# Side-chain swaps in an antibody Fv directed at HUB1

The target was the ubiquitin-like modifier HUB1 from Hypocreales: MIIVHVNDRLGTKSAIPCLPSDTVGQFKLMIAARIGREAGQIMLRRQGERPFKDHITLEDYGISNGVQLDLEVDTGD

Starting Fv, with heavy chain (HC) and light chain (LC) each numbered sequentially: VH: QVQLVQSGAEVKKPGASVKVSCKAFGYTFTRYFMHWVRQAPGQGLEWVGWILPGDGLTRYAQKFQGRVTMTRDTSISTAYMELSRLRSDDTAVYYCARGAQSISFNALDYWGQGTMVTVSS VL: DIQMTQSPSSVSASVGDRVTIACQASQSISNNLNWYQQRPGKAPQLLIYKASSLQSGVPSRFSGSGSGTDFTLTINSLQPEDFATYYCQQDYWDPLTFGGGTKLEIK

A model of the two together, with the target as the first chain:
Amino acid sequence: MIIVHVNDRLGTKSAIPCLPSDTVGQFKLMIAARIGREAGQIMLRRQGERPFKDHITLEDYGISNGVQLDLEVDTGD
Amino acid sequence: QVQLVQSGAEVKKPGASVKVSCKAFGYTFTRYFMHWVRQAPGQGLEWVGWILPGDGLTRYAQKFQGRVTMTRDTSISTAYMELSRLRSDDTAVYYCARGAQSISFNALDYWGQGTMVTVSS
Amino acid sequence: DIQMTQSPSSVSASVGDRVTIACQASQSISNNLNWYQQRPGKAPQLLIYKASSLQSGVPSRFSGSGSGTDFTLTINSLQPEDFATYYCQQDYWDPLTFGGGTKLEIK
Repeated sequence: MIIVHVNDRLGTKSAIPCLPSDTVGQFKLMIAARIGREAGQIMLRRQGERPFKDHITLEDYGISNGVQLDLEVDTGD
Repeated sequence: QVQLVQSGAEVKKPGASVKVSCKAFGYTFTRYFMHWVRQAPGQGLEWVGWILPGDGLTRYAQKFQGRVTMTRDTSISTAYMELSRLRSDDTAVYYCARGAQSISFNALDYWGQGTMVTVSS
Repeated sequence: DIQMTQSPSSVSASVGDRVTIACQASQSISNNLNWYQQRPGKAPQLLIYKASSLQSGVPSRFSGSGSGTDFTLTINSLQPEDFATYYCQQDYWDPLTFGGGTKLEIK
């Protein structure tokens, strides 16, 4: 079990518990349920990197305890 | 109004399985965590796990891993918890509870009425 | 696992009294602490989330405080309907864990 920090565009930081073996897609599903959105509306990236692919695990991206990720939500505006 | 309605009481023998249902009303079933929490007679509350009903992703407390299966039927907005290889110390009231929506917390804002499961010879 | 310790395990009080209930986490959980009320024979009900935020419909005589490891639920001016068992619960880290409960009884 690890904590990954998620920053949104409004500067809100949140600590999300997850498993290193979770895929990015699974992690997005947990976030989507927390914010009342569809997982397909969610994009995650490390600062300065391209968005993560859904089928890759957090550990395969080197996402470990305490890592910060940027959250972007597509609202369709 | 948000409401969670659970299946009726069950009496089981050791070694059997039980499947408890929880029907959700008054909200979008697929957009919220559904948790399961149990309470042995005269005891406190113990978290069993959660399911995300939209896709079926689950997370279980380690003590139940391998004995519990959480599923759902989204067409009838119903979550299920099945506990196998029952023992007498599984005797408890089993609650479903909805996780509140927030990026920063996961409080259990609405609870079902509970389902008593009694395991005795 | 994060252990939650509640104290006292029971308290006897009169209508109109002020009561405080303590909850301590075995490690920092920031403000990820919720409080529930459970009346006899009923399901728990959410009172306080995020340590200090009142759930909709909860009377203002209930308040929560604390962060990190030490948290308090306060009930000002007890009413007859407040005699119940109270549980704290952390949602910082899986598995979610509850305190052992505090039974509030009428004197």

All structures, and every gain, loss or neutral effect described here, were computed rather than measured.

Trial 1. The swap HC R31N replaced a CDR-H1 arginine that formed a salt bridge with target E38. It was disfavored by the calculation, and the starting design remained the baseline, meaning the best design so far. The variant could not be placed reliably on HUB1. Asparagine is shorter than arginine and uncharged, so loss of the ion pair was the likely cause.

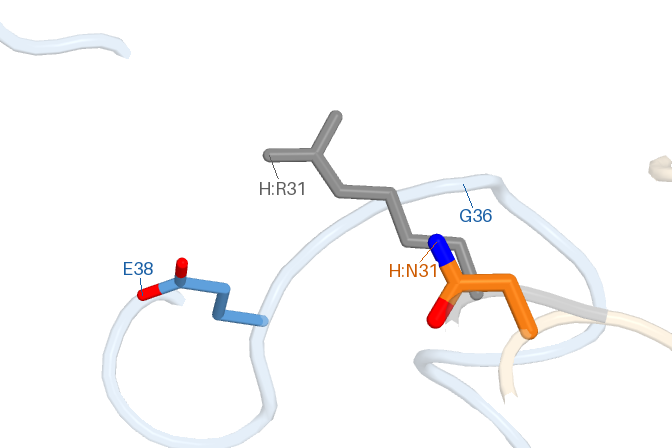
HC R31N near target G36 and E38, with the old side chain in gray, the new one in orange and target residues in blue. These views use one predicted model apiece and draw its polar contacts as dashes; the discussion ignores those that don't recur across predictions.

Trial 2. In CDR-H2, HC D55A removed a carboxylate from a residue that rested against target L29. The modelled interaction got stronger, and the variant became the baseline. The alanine still touched L29, although HC I103 lost its backbone hydrogen bond to target R34. A methyl group probably suited the leucine better than a charge, which is costly to strip of water.

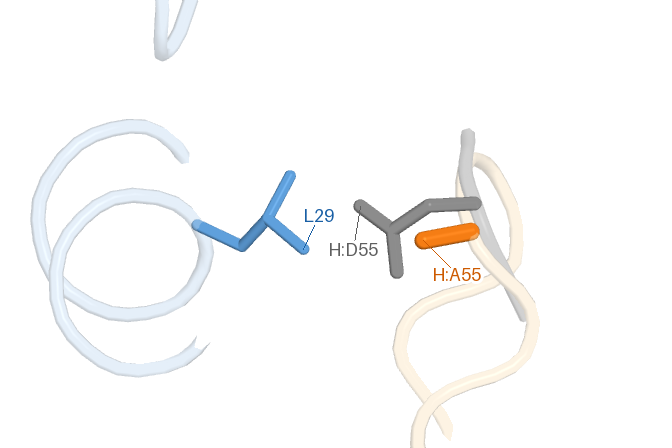
HC D55A beside target L29.

Trial 3. HC S102G in CDR-H3 was combined with LC Y92L in CDR-L3. The serine shared a backbone-to-backbone hydrogen bond with target R34, while the tyrosine only grazed target I3, A15 and P17. The pair outperformed the baseline in silico, and both swaps were carried forward. Glycine kept the hydrogen bond, which needs no side chain, and leucine settled against target I3. HC I103 gained contact with target V6 and traded a backbone hydrogen bond to target S14 for one to R34, while LC W93 lost target I2. A closer nonpolar fit or a freer loop may have helped, but neither swap was tested alone.

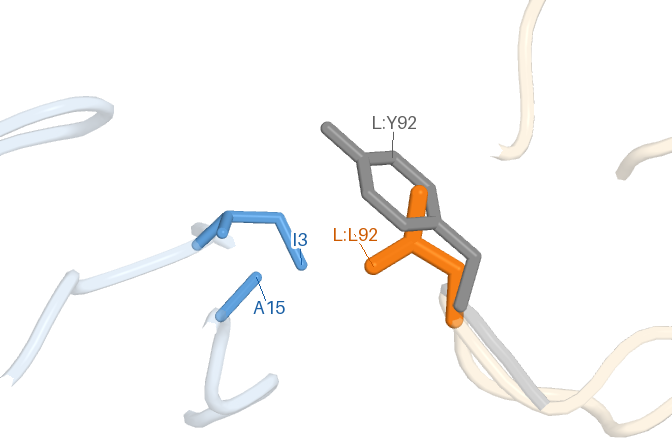
LC Y92L with target I3 and A15.

Trial 4. HC R59K exchanged one basic residue for another in CDR-H2, where the arginine lay against target L19 and formed a salt bridge with target D22. The calculation strongly disfavored the swap, which was dropped. No dependable binding geometry emerged. Positive charge alone was apparently insufficient, perhaps because lysine lacks the reach and multiple hydrogen-bond donors of arginine's flat guanidinium group.

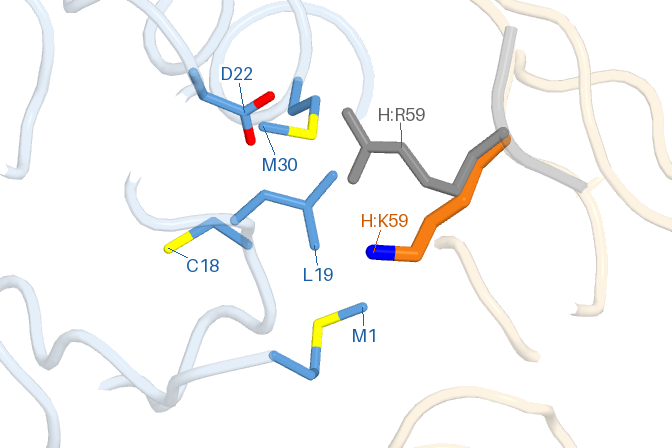
HC R59K, superimposed on the baseline pose, with target M1, C18, L19, D22 and M30.

Trial 5. HC R59K was next paired with HC I103L in CDR-H3. The arginine engaged target L19 and D22; the isoleucine contacted target V6, S14 and I35 and made a backbone hydrogen bond to R34. This combination underperformed in silico by a wide margin and was not kept. Its placement was too uncertain to assign contacts. The lysine could have accounted for the loss, given trial 4, leaving the leucine's effect unresolved.

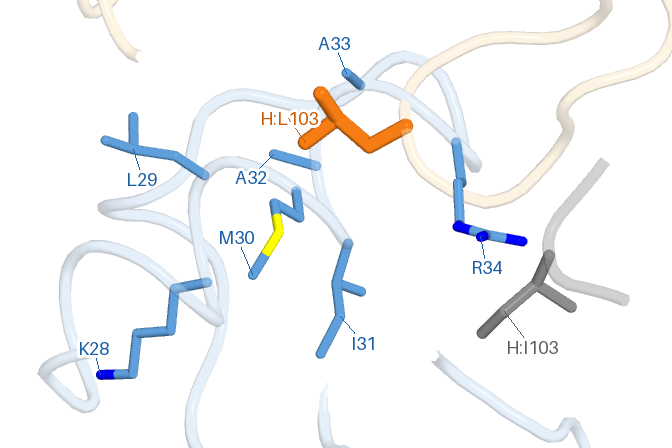
HC I103L, superimposed on the baseline pose, with target residues K28 through R34.

Trial 6. HC I103L was then made alone, altering the branching of the side chain that met target V6, S14 and I35. The swap was computed to be roughly neutral, and the baseline kept isoleucine. Leucine preserved the S14 and I35 contacts and the backbone hydrogen bond to target R34, but lost V6. The site seemed to accept either aliphatic isomer, which pointed to HC R59K as the main liability in trial 5.

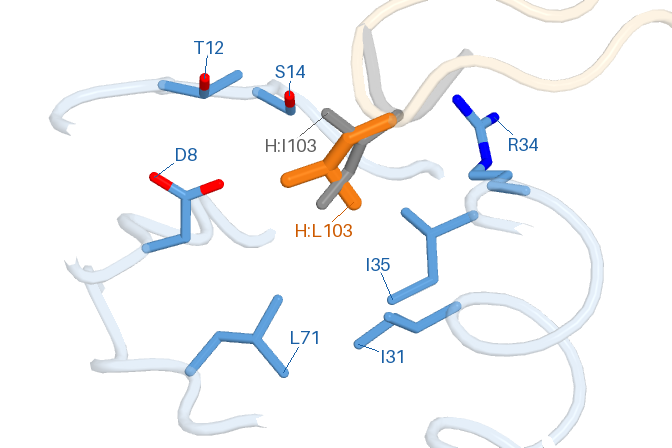
HC I103L among target D8, T12, S14, I31, R34, I35 and L71.

Trial 7. HC R31V and HC G102Q changed, respectively, the salt-bridge partner of target E38 and the glycine bonded to the backbone of target R34. The modelled interaction got much weaker, and neither swap was retained. Valine only brushed target A33, whereas glutamine maintained the backbone bond. HC L52 picked up target A33, and HC I103 lost target V6. The missing salt bridge was a plausible cause, in line with trial 1, although a cost from the bulkier glutamine could not be excluded.

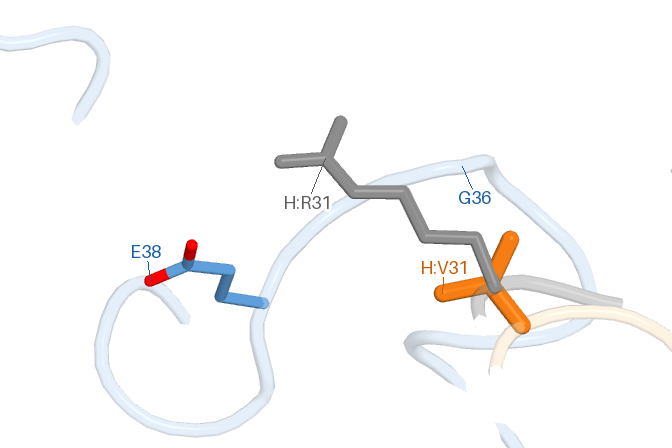
HC R31V with target G36 and E38.

Trial 8. HC S104G removed a CDR-H3 side chain from a residue in only marginal contact with target S14 and R34. The change was computed to be unfavorable, so serine stayed. Glycine retained a faint contact with S14, but neighboring HC I103 lost both its packing against target V6 and its backbone hydrogen bond to R34. The serine may have mattered indirectly, by supporting a loop shape that positioned its neighbor.

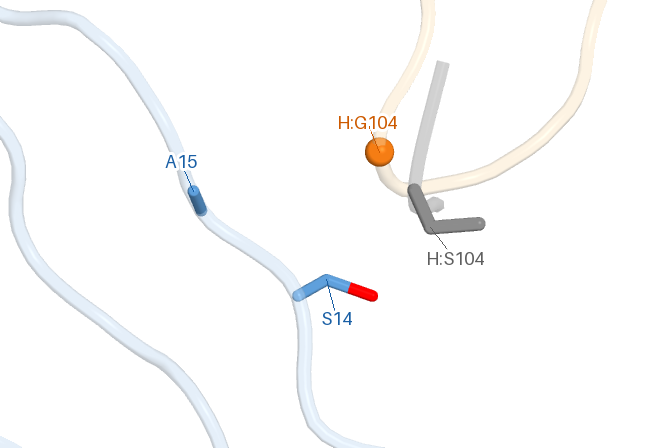
HC S104G beside target S14 and A15.

Trial 9. HC F33V shrank a CDR-H1 residue that sat against M30 and A33 of the target helix, while HC S104Y enlarged one that skimmed target S14 and R34. Together they were heavily disfavored by the calculation and were discarded. The model gave no trustworthy arrangement of the complex. Lost aromatic packing and crowding by the tyrosine were both possible, and their effects could not be separated.

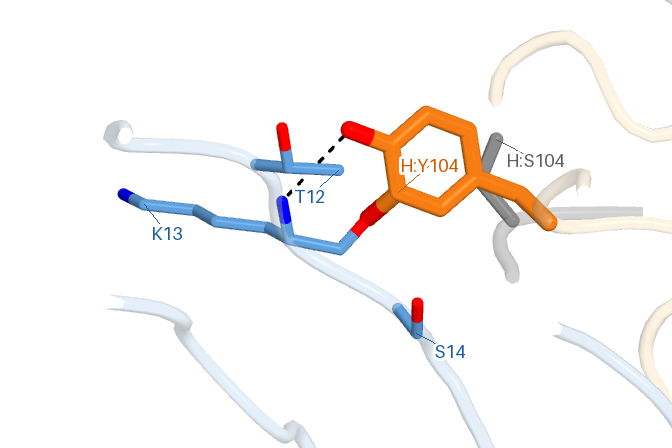
HC S104Y with target T12, K13 and S14.

Trial 10. LC L92N put a polar amide in place of the leucine that contacted target I3. In silico, the variant greatly underperformed the baseline, which stood. Asparagine lost I3 and only just reached target P17. Heavy-chain contacts also shifted: HC L52 traded target M30 for A33, HC L57 gained M30, HC Q101 gained A33, HC A55 lost L29 and HC I103 lost V6. This suggested that a hydrophobic contact with I3 helped to seat the whole Fv.

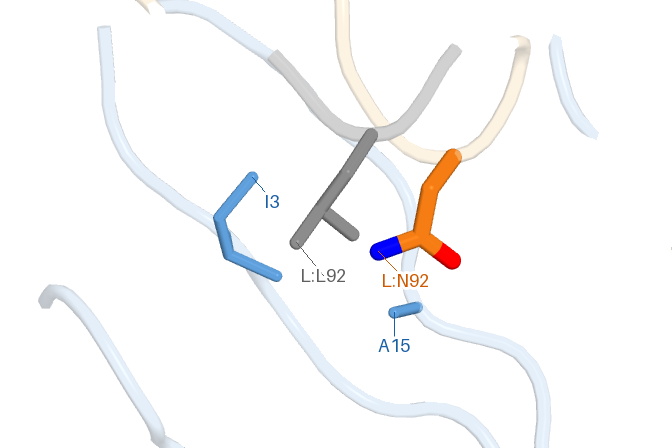
LC L92N near target I3 and A15.

Trial 11. HC S104L introduced a larger, nonpolar side chain where serine lightly touched target S14 and R34. The modelled interaction became weaker, and the swap was set aside. Leucine made only glancing contacts with target K13 and S14. HC Q101 gained target A33, but HC I103 again lost its V6 contact and its backbone bond to R34. Since glycine and leucine caused the same losses, the loop probably preferred a small polar side chain here.

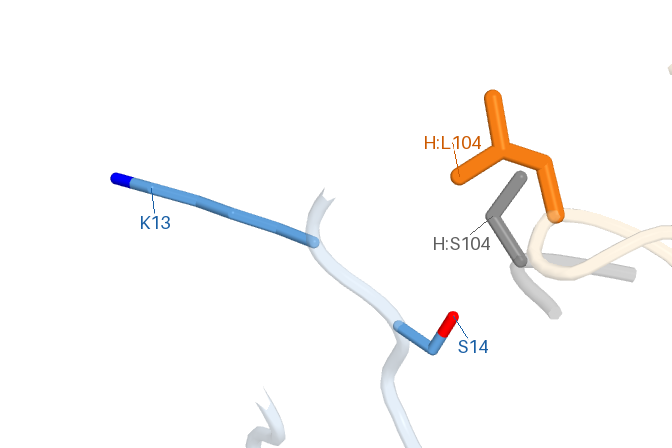
HC S104L beside target K13 and S14.

Trial 12. HC R59Y placed an aromatic ring at the position that bridged to target D22 and leaned on target L19. It was computed to be highly unfavorable, and arginine was retained. The variant's orientation on HUB1 remained uncertain. Tyrosine offers a flat surface without charge, and lysine had offered charge without a flat surface, so the site may have required both features.

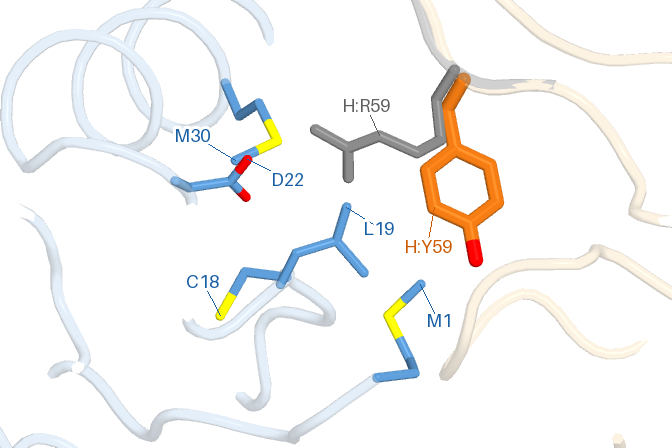
HC R59Y, overlaid on the baseline pose, with target M1, C18, L19, D22 and M30.

Trial 13. HC L52I moved the branch point of a CDR-H2 side chain that touched target L29 and M30. The calculation favored this swap, and it entered the baseline. Isoleucine held both contacts and added target A33. In addition, HC F33 gained target R34, HC L57 gained target L29 and HC Q101 gained target I35. With size and polarity essentially unchanged, the benefit probably came from a shape that fitted the helix more closely.

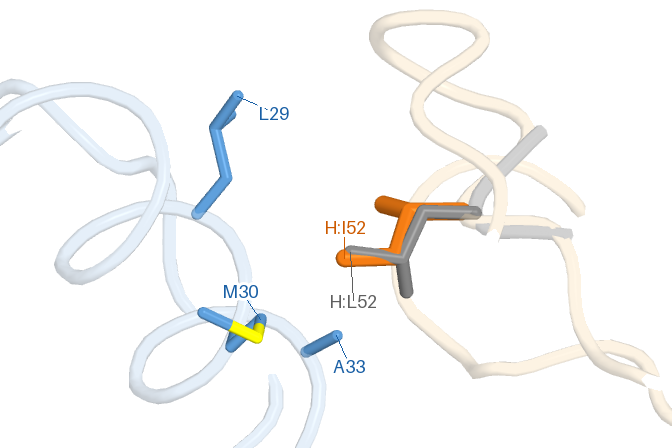
HC L52I with target L29, M30 and A33.

Trial 14. HC R31E and HC F33P were made together in CDR-H1. The arginine touched target G36 and paired with E38, and the phenylalanine covered target M30, A33 and R34. The double swap markedly underperformed in silico, leaving the baseline unchanged. No reliable complex was obtained. Glutamate might have repelled E38, and proline removed the aromatic ring and might have distorted the backbone, but the share of each was unknown.

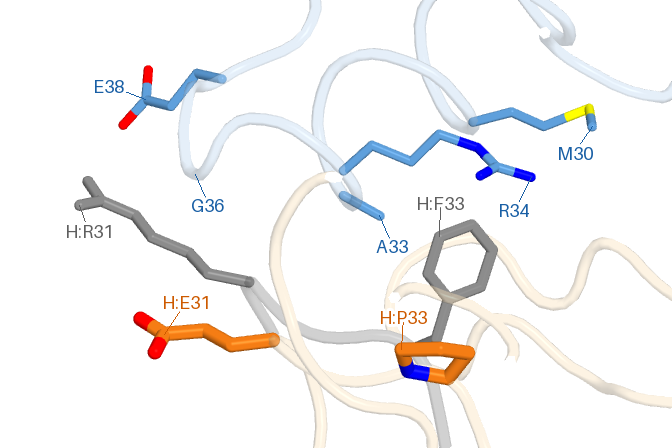
HC R31E and HC F33P with target M30, A33, R34, G36 and E38.

Trial 15. HC I52F and HC L57F brought two aromatic rings into CDR-H2, where the isoleucine met target L29, M30 and A33 and the leucine met target Q26 and L29. The modelled interaction got far weaker, and the pair was not adopted. New contacts could not be assigned with confidence. One or both rings may have been too bulky to lie against the helix.

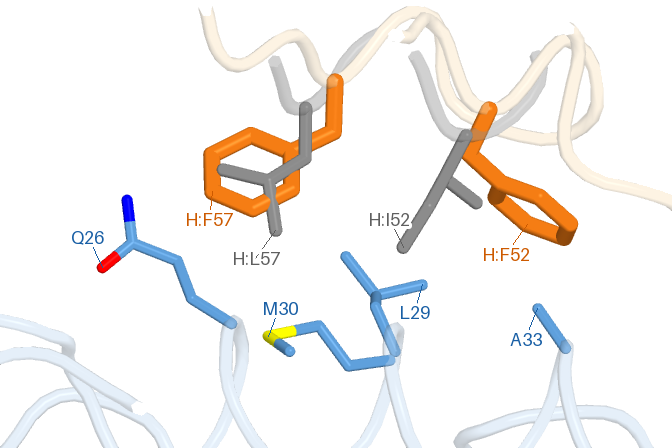
HC I52F and HC L57F with target Q26, L29, M30 and A33.

The best design overall was that of trial 13, which carried HC L52I, HC D55A, HC S102G and LC Y92L. It far outperformed the starting Fv in silico, and its interface was predicted with confidence.

Final sequence: VH: QVQLVQSGAEVKKPGASVKVSCKAFGYTFTRYFMHWVRQAPGQGLEWVGWIIPGAGLTRYAQKFQGRVTMTRDTSISTAYMELSRLRSDDTAVYYCARGAQGISFNALDYWGQGTMVTVSS VL: DIQMTQSPSSVSASVGDRVTIACQASQSISNNLNWYQQRPGKAPQLLIYKASSLQSGVPSRFSGSGSGTDFTLTINSLQPEDFATYYCQQDLWDPLTFGGGTKLEIK

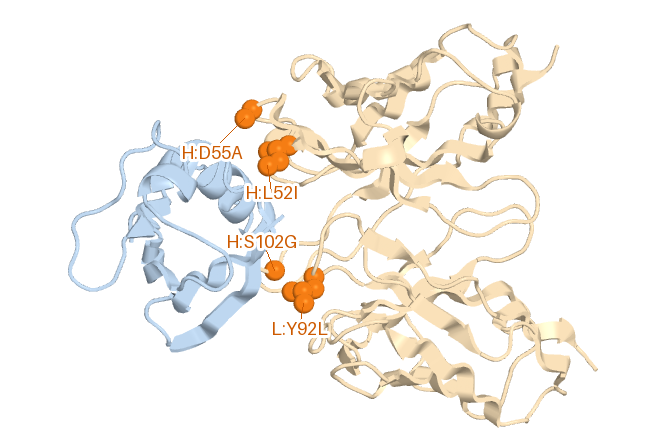
The whole final complex, with HUB1 in pale blue, the Fv in pale orange and the side chains that differ from the start as orange spheres.

Taken together, the predictions favored a close-fitting hydrophobic surface against the HUB1 helix around L29, M30 and A33. Aromatic HC F33 and W50 and aliphatic HC I52, A55 and L57 supplied it. Two arginines flanked this patch, HC R31 pairing with target E38 and HC R59 with target D22. In CDR-H3, HC G102 and I103 made backbone hydrogen bonds to target R34, either isoleucine or leucine served at HC 103, and serine was preferred at HC 104. Nonpolar LC L92 covered target I3, beside LC W93 and D94 on target M1; these last two, like HC W50 and Q101, were never varied.

The predictions argued against replacing either arginine, even with lysine at HC 59, and against aspartate at HC 55, asparagine at LC 92, and glycine or leucine at HC 104. Removing the aromatic ring at HC 33, adding rings at HC 52, 57 or 104, and placing glutamine at HC 102 were also disfavored, although that evidence came only from paired swaps.